# Editing a minibinder against Dabb

The target is the stress responsive alpha-beta barrel domain protein Dabb from Aquitalea.

Target sequence: MLQHSVLIRFLPAATAEDIARISQHLASLSRQIPDILTLGGGPDVSPDVSPEGLQHGFTHGWLVQFVDAAARDAYLIHPAYQACVATLKPFVDDVLVCDFAVN

Starting binder: GEEELIAATREFMMEMYPLLMRKGKEPEFARSTRENFERIFRDAGPEYFRAQLEEFRRNPSVMRLVREVAERRRARAQ

This is the structural model for those sequences.
């Protein structure tokens, strides 16, 4: 099983309304892309872990689970995912994509 | 070297773990993420982190952070 983890740092110009719209769009992907086993995410409720900026300014996280890397790769080229990325991209400063193999 | 990056990969995951524990409105998301990381840190050996480093190499932004961790580890070893 593969756990696809995405952390998002939004640009300062992104409003709460923009972020809520993007979050709803991301959440809808589970209905449109059959390879998604589990999808979840939302606003940062993280503990304060360090003043040195270990959080790196990332405020939102999304977690997507797939049966394997092939399913993840199919998701990344799926038209519904690509449309979601196009909507997201103007509001994003940076993303961290951390994929984990889970036995 | 590669062994340095493998160790830095484990430490990077330990630093990012709390951020992946973010609570949306769905407690299952947070619980599943926590259980996966706890299992990895408890049970995984160097070969898991080697394979994990290869996944991270697909993302330049992640690799930049992993290399920063490696630099911090070197500074502490001095």
């Amino acid at each position: 099983m593969l756990q696809h983890s995405v952390l998002i740092r939004f640009l300062p110009a992104a409003t709460a309304e923009d972020i809520a719209r993007i979050s709803q769009h991301l959440a809808s992907l589970s209905r449109q892309i059959p390879d998604i086993l589990t999808l979840g995410g939302g606003p940062d409720v993280s503990p304060d872990v360090s003043p040195e900026g270990l959080q790196h300014g990332f405020t939102h996280g999304w977690l997507v689970q797939f049966v394997d890397a092939a399913a993840r790769d199919a998701y990344l080229i799926h038209p519904a995912y690509q449309a979601c990325v196009a909507t997201l991209k103007p509001f994003v400063d940076d993303v961290l994509v951390c994929d984990f193999a889970v036995n | 070297g590669e062994e340095e990056l493998i160790a830095a990969t484990r430490e990077f995951m330990m630093e990012m773990y709390p951020l992946l524990m973010r609570k949306g409105k769905e407690p299952e998301f947070a619980r599943s993420t926590r259980e996966n990381f706890e299992r990895i840190f408890r049970d995984a050996g160097p070969e898991y982190f080697r394979a994990q480093l290869e996944e991270f190499r697909r993302n330049p932004s992640v690799m930049r952070l992993v290399r920063e961790v490696a630099e911090r580890r070197r500074a502490r070893a001095q």

All structures and binding effects described here are computed predictions, and none has been tested in the laboratory.

## Tyr48→Leu

The starting binder is the first template, the best design so far against which a variant is judged. Its Tyr48, in helix 3, rests on target Ala101 and hydrogen-bonds to that residue's backbone. What does leucine do here?

Prediction: The variant ranks far lower and cannot be placed reliably on the target. Leucine is shorter and has no hydroxyl, so losing the hydrogen bond is a likely cause.

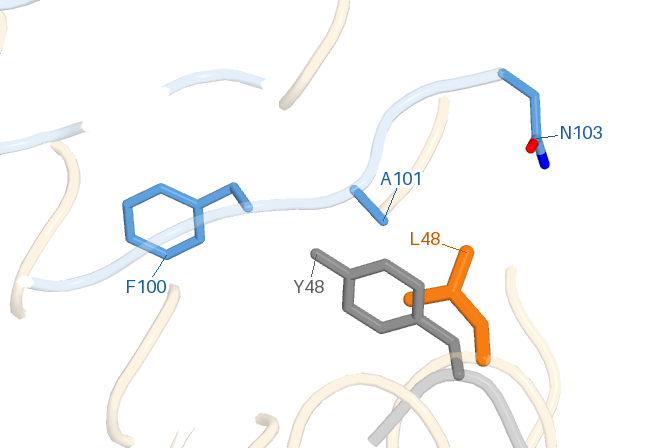
Tyr48→Leu, with the old side chain in gray, the new one in orange, and target Phe100, Ala101 and Asn103 in blue. These views use one predicted model apiece and draw its polar contacts as dashes; the text follows the consensus of the predictions, so the two can differ.

## Glu55→Ser

Binder Glu55, in helix 3, forms a salt bridge with target Arg72 but lies near the like-charged target Asp99. How does a small, neutral serine fare?

Prediction: It is far inferior by the score, and its binding position is uncertain. The salt bridge probably matters more than any relief from repulsion.

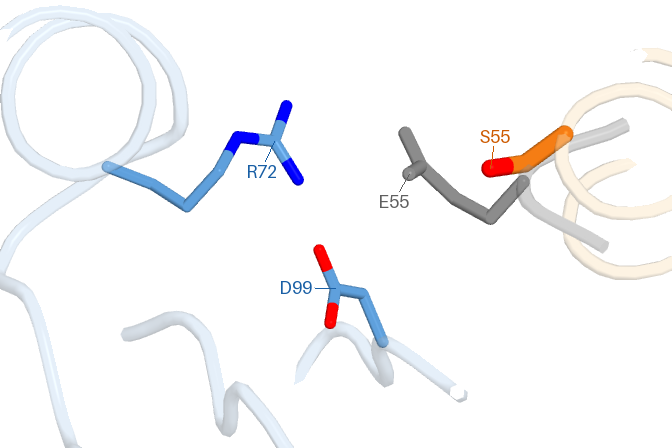
Glu55→Ser beside target Arg72 and Asp99.

## Gln52→Ile/Phe56→Lys

In binder helix 3, Gln52 hydrogen-bonds to the backbone of target Asp99 and touches target Phe100, while Phe56 covers target Cys98 and Phe100. What if they become isoleucine and lysine?

Prediction: The modelled interaction gets much weaker, with no dependable arrangement of the complex. Removing a hydrogen-bonding amide and putting a charge on a nonpolar patch could both hurt, but this variant cannot separate them.

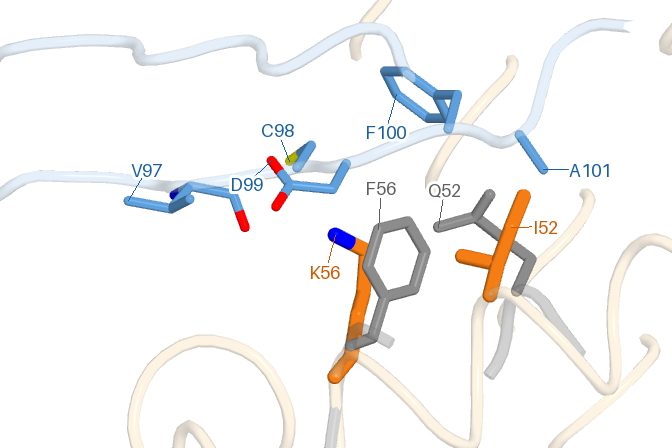
Gln52→Ile/Phe56→Lys, overlaid on the template's pose along target Val97 to Ala101.

## Phe37→Val/Leu65→Val

The binder's Phe37 (helix 2) contacts target Phe100, and its Leu65 (helix 4) contacts target Leu96. What follows from valine at both sites?

Prediction: This pair ranks lower, and its contacts cannot be assigned with confidence. Valine may be too short to reach either or both of these hydrophobic partners.

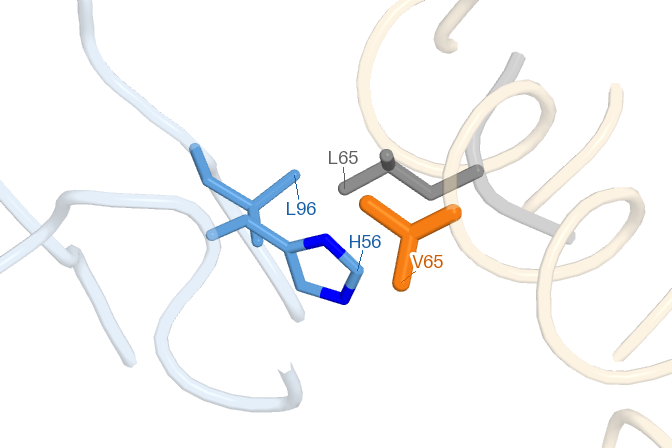
Leu65→Val near target His56 and Leu96.

## Phe56→Trp

Binder Phe56 lies against target Cys98 and Phe100. How does a larger aromatic ring compare?

Prediction: The ranking is about the same, and the template stays. Trp56 contacts target Cys98 and trades the Phe100 contact for a hydrogen bond to the target's Asp99 backbone. Binder Asn59 also bonds to the backbone of target Val97. Gains and losses may roughly cancel.

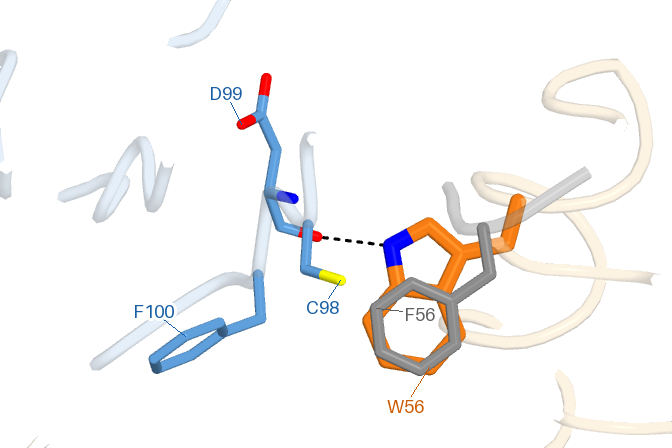
Phe56→Trp with target Cys98, Asp99 and Phe100.

## Arg39→Gly

Arg39, in binder helix 2, has no lasting contact with the target. What happens without its side chain?

Prediction: The variant is about level with the template and is not carried forward. Gly39 also has no steady partner, which may explain the tolerance. New contacts elsewhere, including binder Met16 and Leu19 against target Leu54, bring no net benefit.

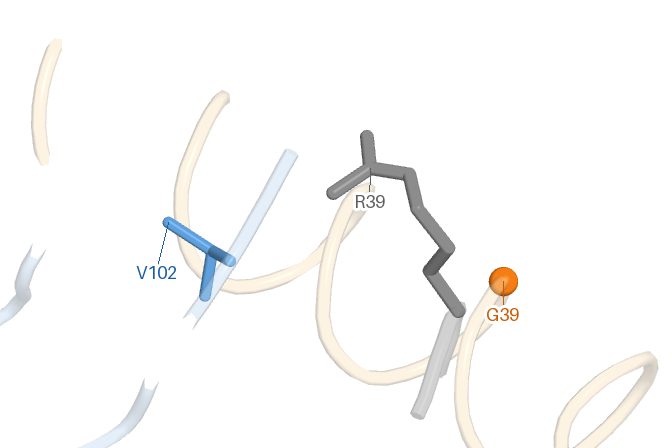
Arg39→Gly with target Val102.

## Phe12→Met

Phe12, in binder helix 1, sits against target Cys98. What is the effect of a flexible methionine?

Prediction: The modelled interface deteriorates, leaving the binder's placement in doubt. Both residues are hydrophobic, so the ring's shape or rigidity seems to count.

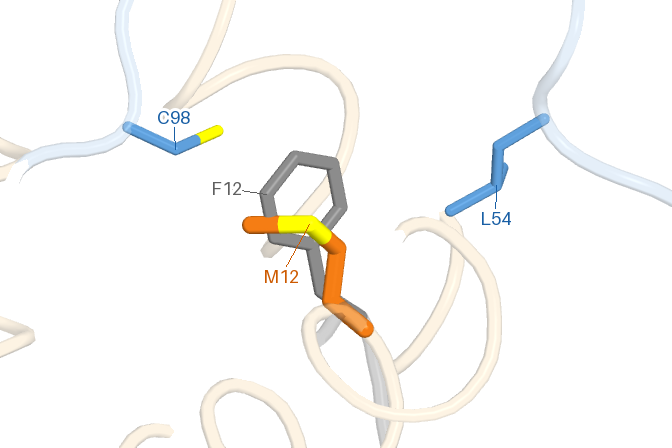
Phe12→Met near target Leu54 and Cys98.

## Ala30→Ser/Leu65→Met

Binder Ala30, in helix 2, makes no consistent target contact, while binder Leu65 touches target Leu96. How do serine and methionine perform together?

Prediction: They rank far lower, without a trustworthy bound structure to explain why. Serine might destabilize its helix, or methionine might fit less well against target Leu96, but neither edit is isolated.

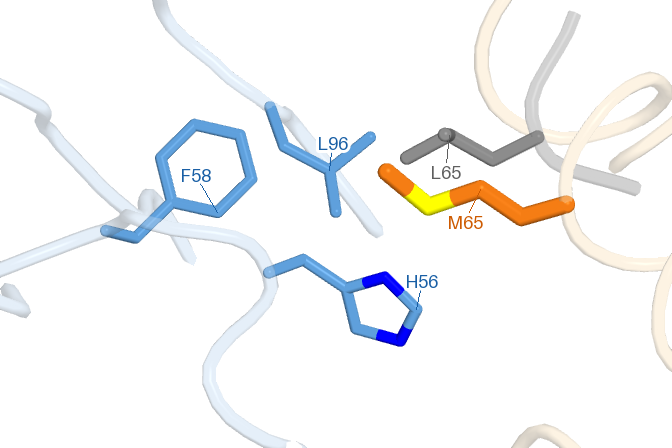
Leu65→Met among target His56, Phe58 and Leu96.

## Phe29→Leu

Phe29, in binder helix 2, leans on target Leu63. What changes with a smaller, branched hydrophobe?

Prediction: The variant is far superior by the score and becomes the template. Leu29 meets target Thr38, Gly40, Leu63 and Gln65. Nearby, binder Gly24 gains a backbone hydrogen bond with target Gly42, and binder Lys23 and Thr33 reach target Thr59 and Leu63, respectively. Less bulk probably lets this whole region settle against the target's strands.

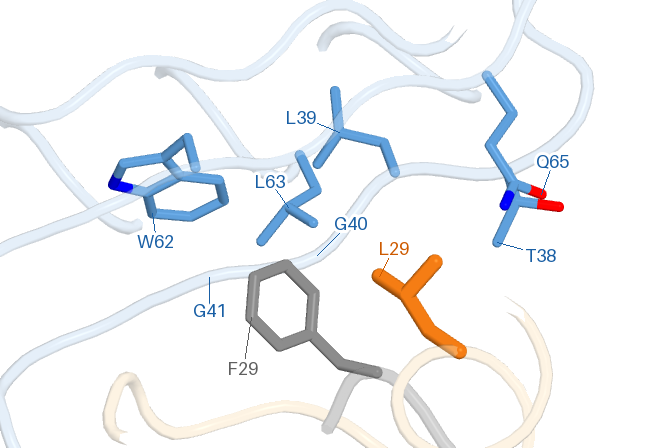
Phe29→Leu with target Thr38, Gly40, Leu63 and Gln65.

## Glu55→Asp

Binder Glu55 pairs with target Arg72, close to target Asp99. What if the charge stays but the side chain shortens?

Prediction: The modelled interaction gets far weaker, and no reliable docking emerges. Charge alone appears insufficient: aspartate may fall short of target Arg72 while still being repelled by target Asp99.

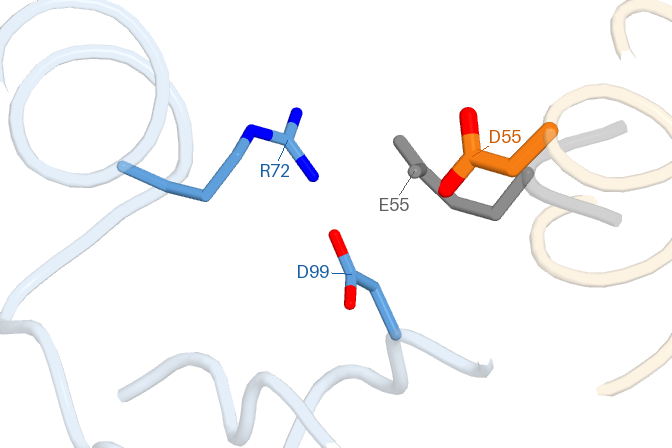
Glu55→Asp, superimposed on the template's pose beside target Arg72 and Asp99.

## Leu29→Gln

Binder Leu29 nestles among target Thr38, Gly40, Leu63 and Gln65. How does polar glutamine compare?

Prediction: It ranks lower. Gln29 hydrogen-bonds to target Thr38 and the backbones of target Gly40 and Leu63, but binder Arg22 loses its backbone bond with target Val45, and binder Lys23 loses some packing. The new bonds may not repay the cost of taking an amide out of water.

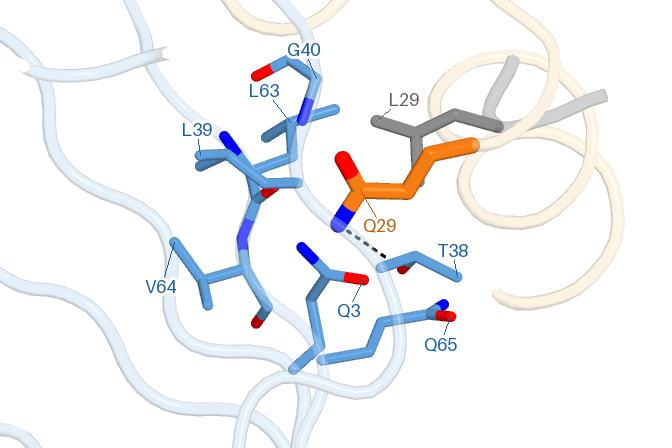
Leu29→Gln amid target Thr38, Gly40, Leu63 and Gln65.

## Lys23→Phe

Lys23, in a binder loop, touches the target's Leu7, Thr59, His60 and Gly61, forms a salt bridge with its Asp44 and bonds to its Phe58 backbone. What does phenylalanine do in this pocket?

Prediction: The modelled interface improves, and Phe23 joins Leu29 in the template. The ring contacts target Leu7, Pro43, Asp44, His60 and Gly61, while binder Arg22 and Glu26 gain hydrogen bonds to the target backbone. Filling the pocket with a ring apparently outweighs losing lysine's polar interactions.

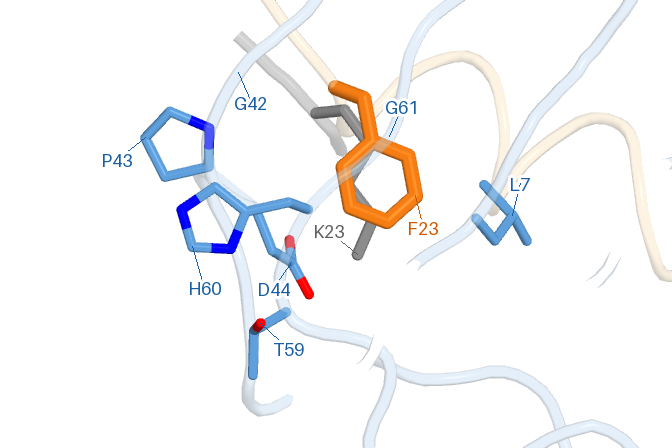
Lys23→Phe with target Leu7, Pro43, Asp44, His60 and Gly61.

## Leu29→Pro

Binder Leu29 still contacts target Thr38, Gly40, Leu63 and Gln65. What comes of placing proline here?

Prediction: The variant is far inferior by the score. Pro29 keeps no steady hold on the target, and binder Glu26 and Arg39 lose hydrogen bonds to the target backbone. Proline lacks both leucine's reach and a backbone NH, so it may empty the site and distort helix 2.

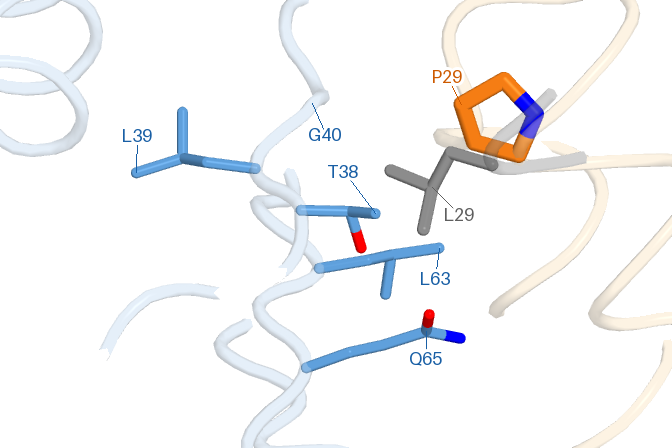
Leu29→Pro near target Thr38, Gly40, Leu63 and Gln65.

## Thr33→Val/Ser61→Lys

Binder Thr33, in helix 2, hydrogen-bonds to target Gln3, whereas binder Ser61, in helix 4, has no regular target partner. How do valine and lysine fare?

Prediction: The modelled interaction gets stronger, and both edits enter the template. Val33 only grazes target Gln3, Leu63 and Gln65. Lys61 forms a salt bridge with the target's Asp94, bonds to its Val95 backbone and lies along its Leu96. These contacts offer a plausible explanation, though the credit belongs to the pair.

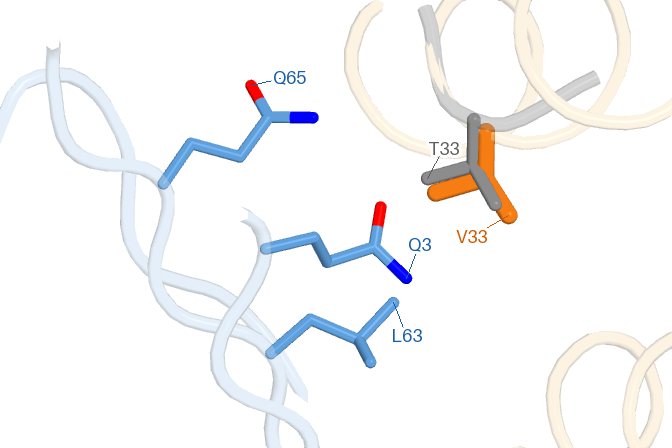
Thr33→Val beside target Gln3, Leu63 and Gln65.

## Phe37→Tyr

Binder Phe37 rests against target Phe100. What does adding a hydroxyl to its ring do?

Prediction: The variant ranks lower. Tyr37 makes only glancing contact with target Gln3 and Phe100, suggesting that accommodating the hydroxyl shifts the ring away from its partner.

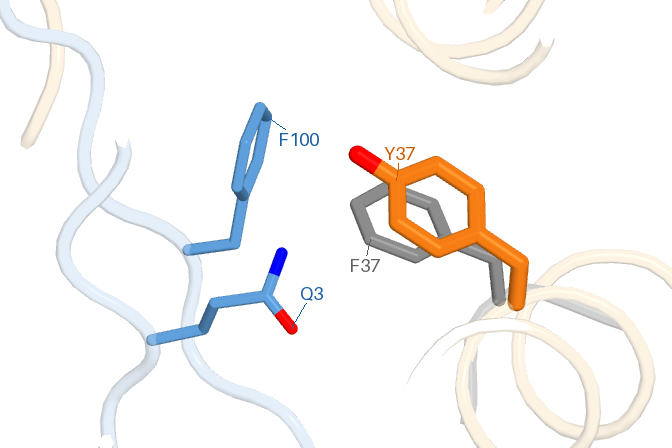
Phe37→Tyr with target Gln3 and Phe100.

## Gln52→Asp

In this template, binder Gln52 hydrogen-bonds to the backbones of target Asp99 and Ala101 and touches Phe100 between them. How does aspartate compare?

Prediction: The modelled interface deteriorates. Asp52 merely brushes target Phe100 and Ala101, and binder Met16 loses contact with target Leu96 and Phe100. Being shorter and lacking an amide donor, aspartate probably cannot pair with the strand as glutamine does.

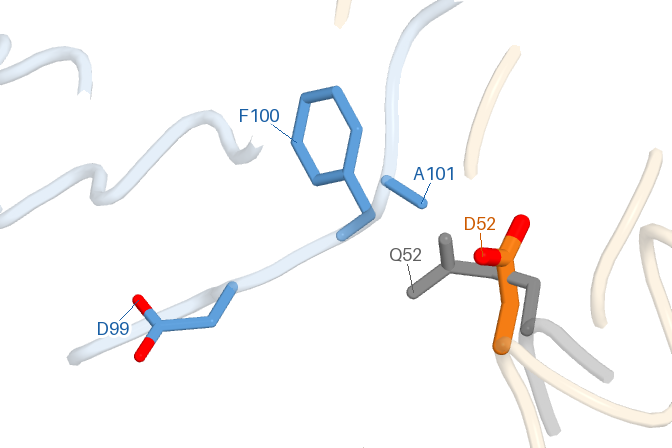
Gln52→Asp alongside target Asp99, Phe100 and Ala101.

## Tyr48→Ala/Lys61→Tyr

Binder Tyr48 bonds to the backbone of target Ala101, and binder Lys61 engages target Asp94, Val95 and Leu96. What if they become alanine and tyrosine?

Prediction: The combination is inferior by the score. Ala48 has no stable target contact. Tyr61 hydrogen-bonds to target Asp94 and touches target Leu96, but lacks lysine's salt bridge and backbone bond. Losses at either site could be responsible.

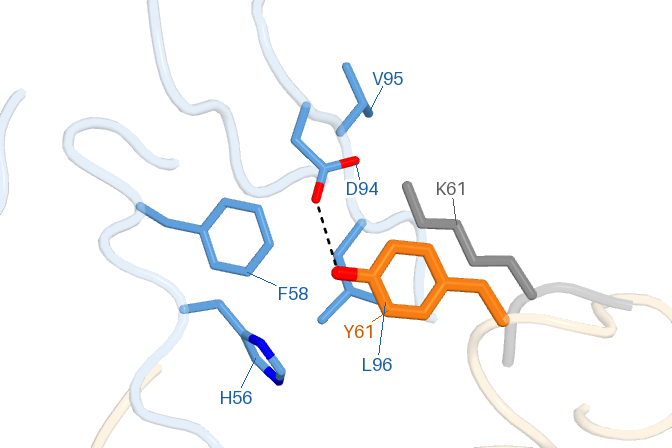
Lys61→Tyr near target Asp94, Val95 and Leu96.

## Leu20→Phe/Glu55→Ile

Binder Leu20, in helix 1, touches target Phe100, while binder Glu55 pairs with target Arg72 and lies against target Asp99. What results from phenylalanine and isoleucine?

Prediction: The modelled interaction gets weaker. Phe20 spreads across target Ser5, Leu7, Leu63 and Phe100, and Ile55 touches target Asp99 without a salt bridge. That loss fits the other results at position 55, although the larger ring may also contribute, since nearby binder Met16 loses contacts.

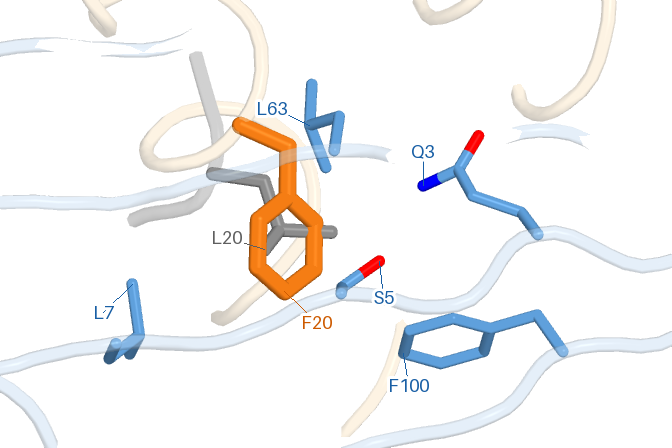
Leu20→Phe among target Ser5, Leu7, Leu63 and Phe100.

## Gln52→Ile

Binder Gln52 bonds to the target backbone at Asp99 and Ala101 and contacts target Phe100. What does isoleucine do on its own?

Prediction: It ranks far lower. Ile52 still touches target Phe100 but cannot make the hydrogen bonds, and binder Met16 and Gly24 lose contacts too. Hydrophobic packing seems a poor substitute for pairing with this strand's backbone.

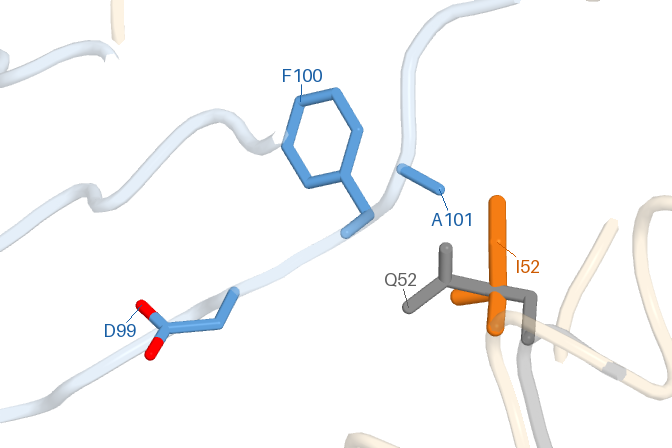
Gln52→Ile beside target Asp99, Phe100 and Ala101.

## Lys23→Phe/Phe29→Leu/Thr33→Val/Ser61→Lys

The best design overall carries these four edits. It ranks far higher than the starting binder, and its interface is predicted with confidence.

Final binder: GEEELIAATREFMMEMYPLLMRFGKEPELARSVRENFERIFRDAGPEYFRAQLEEFRRNPKVMRLVREVAERRRARAQ

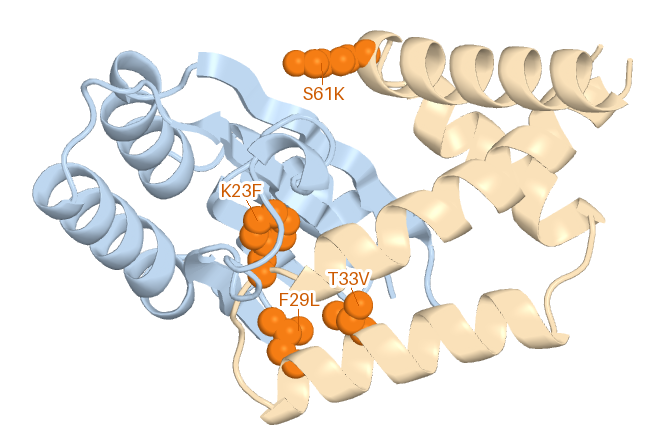
The whole final complex, with the target in pale blue, the binder in pale orange and the side chains that differ from the start as orange spheres.

## What does this target want from a binder?

Along the target strand from Asp94 to Ala101, the predictions favor side chains that hydrogen-bond to the backbone. Binder Tyr48 and Gln52 have the clearest support, with Asn59 and Lys61 extending the row. Beside them, binder Phe12, Phe37 and Phe56 cover target Cys98 and Phe100. Aromatic rings are preferred there, with tryptophan tolerated at 56 but tyrosine disfavored at 37.

At the other patch, the models favor hydrophobic residues of suitable size: phenylalanine at binder position 23, near target Leu7 and His60, and leucine at 29, over target Gly40. For charge pairing, they favor glutamate at 55, long enough to reach target Arg72. Lysine at 61, facing target Asp94, is supported only together with binder Val33.

The predictions argue against shortening or neutralizing binder Glu55, removing the hydrogen-bonding groups at 48 and 52, or placing phenylalanine, glutamine or proline at 29. Extra hydrogen bonds alone do not ensure a higher rank, as binder Gln29 shows.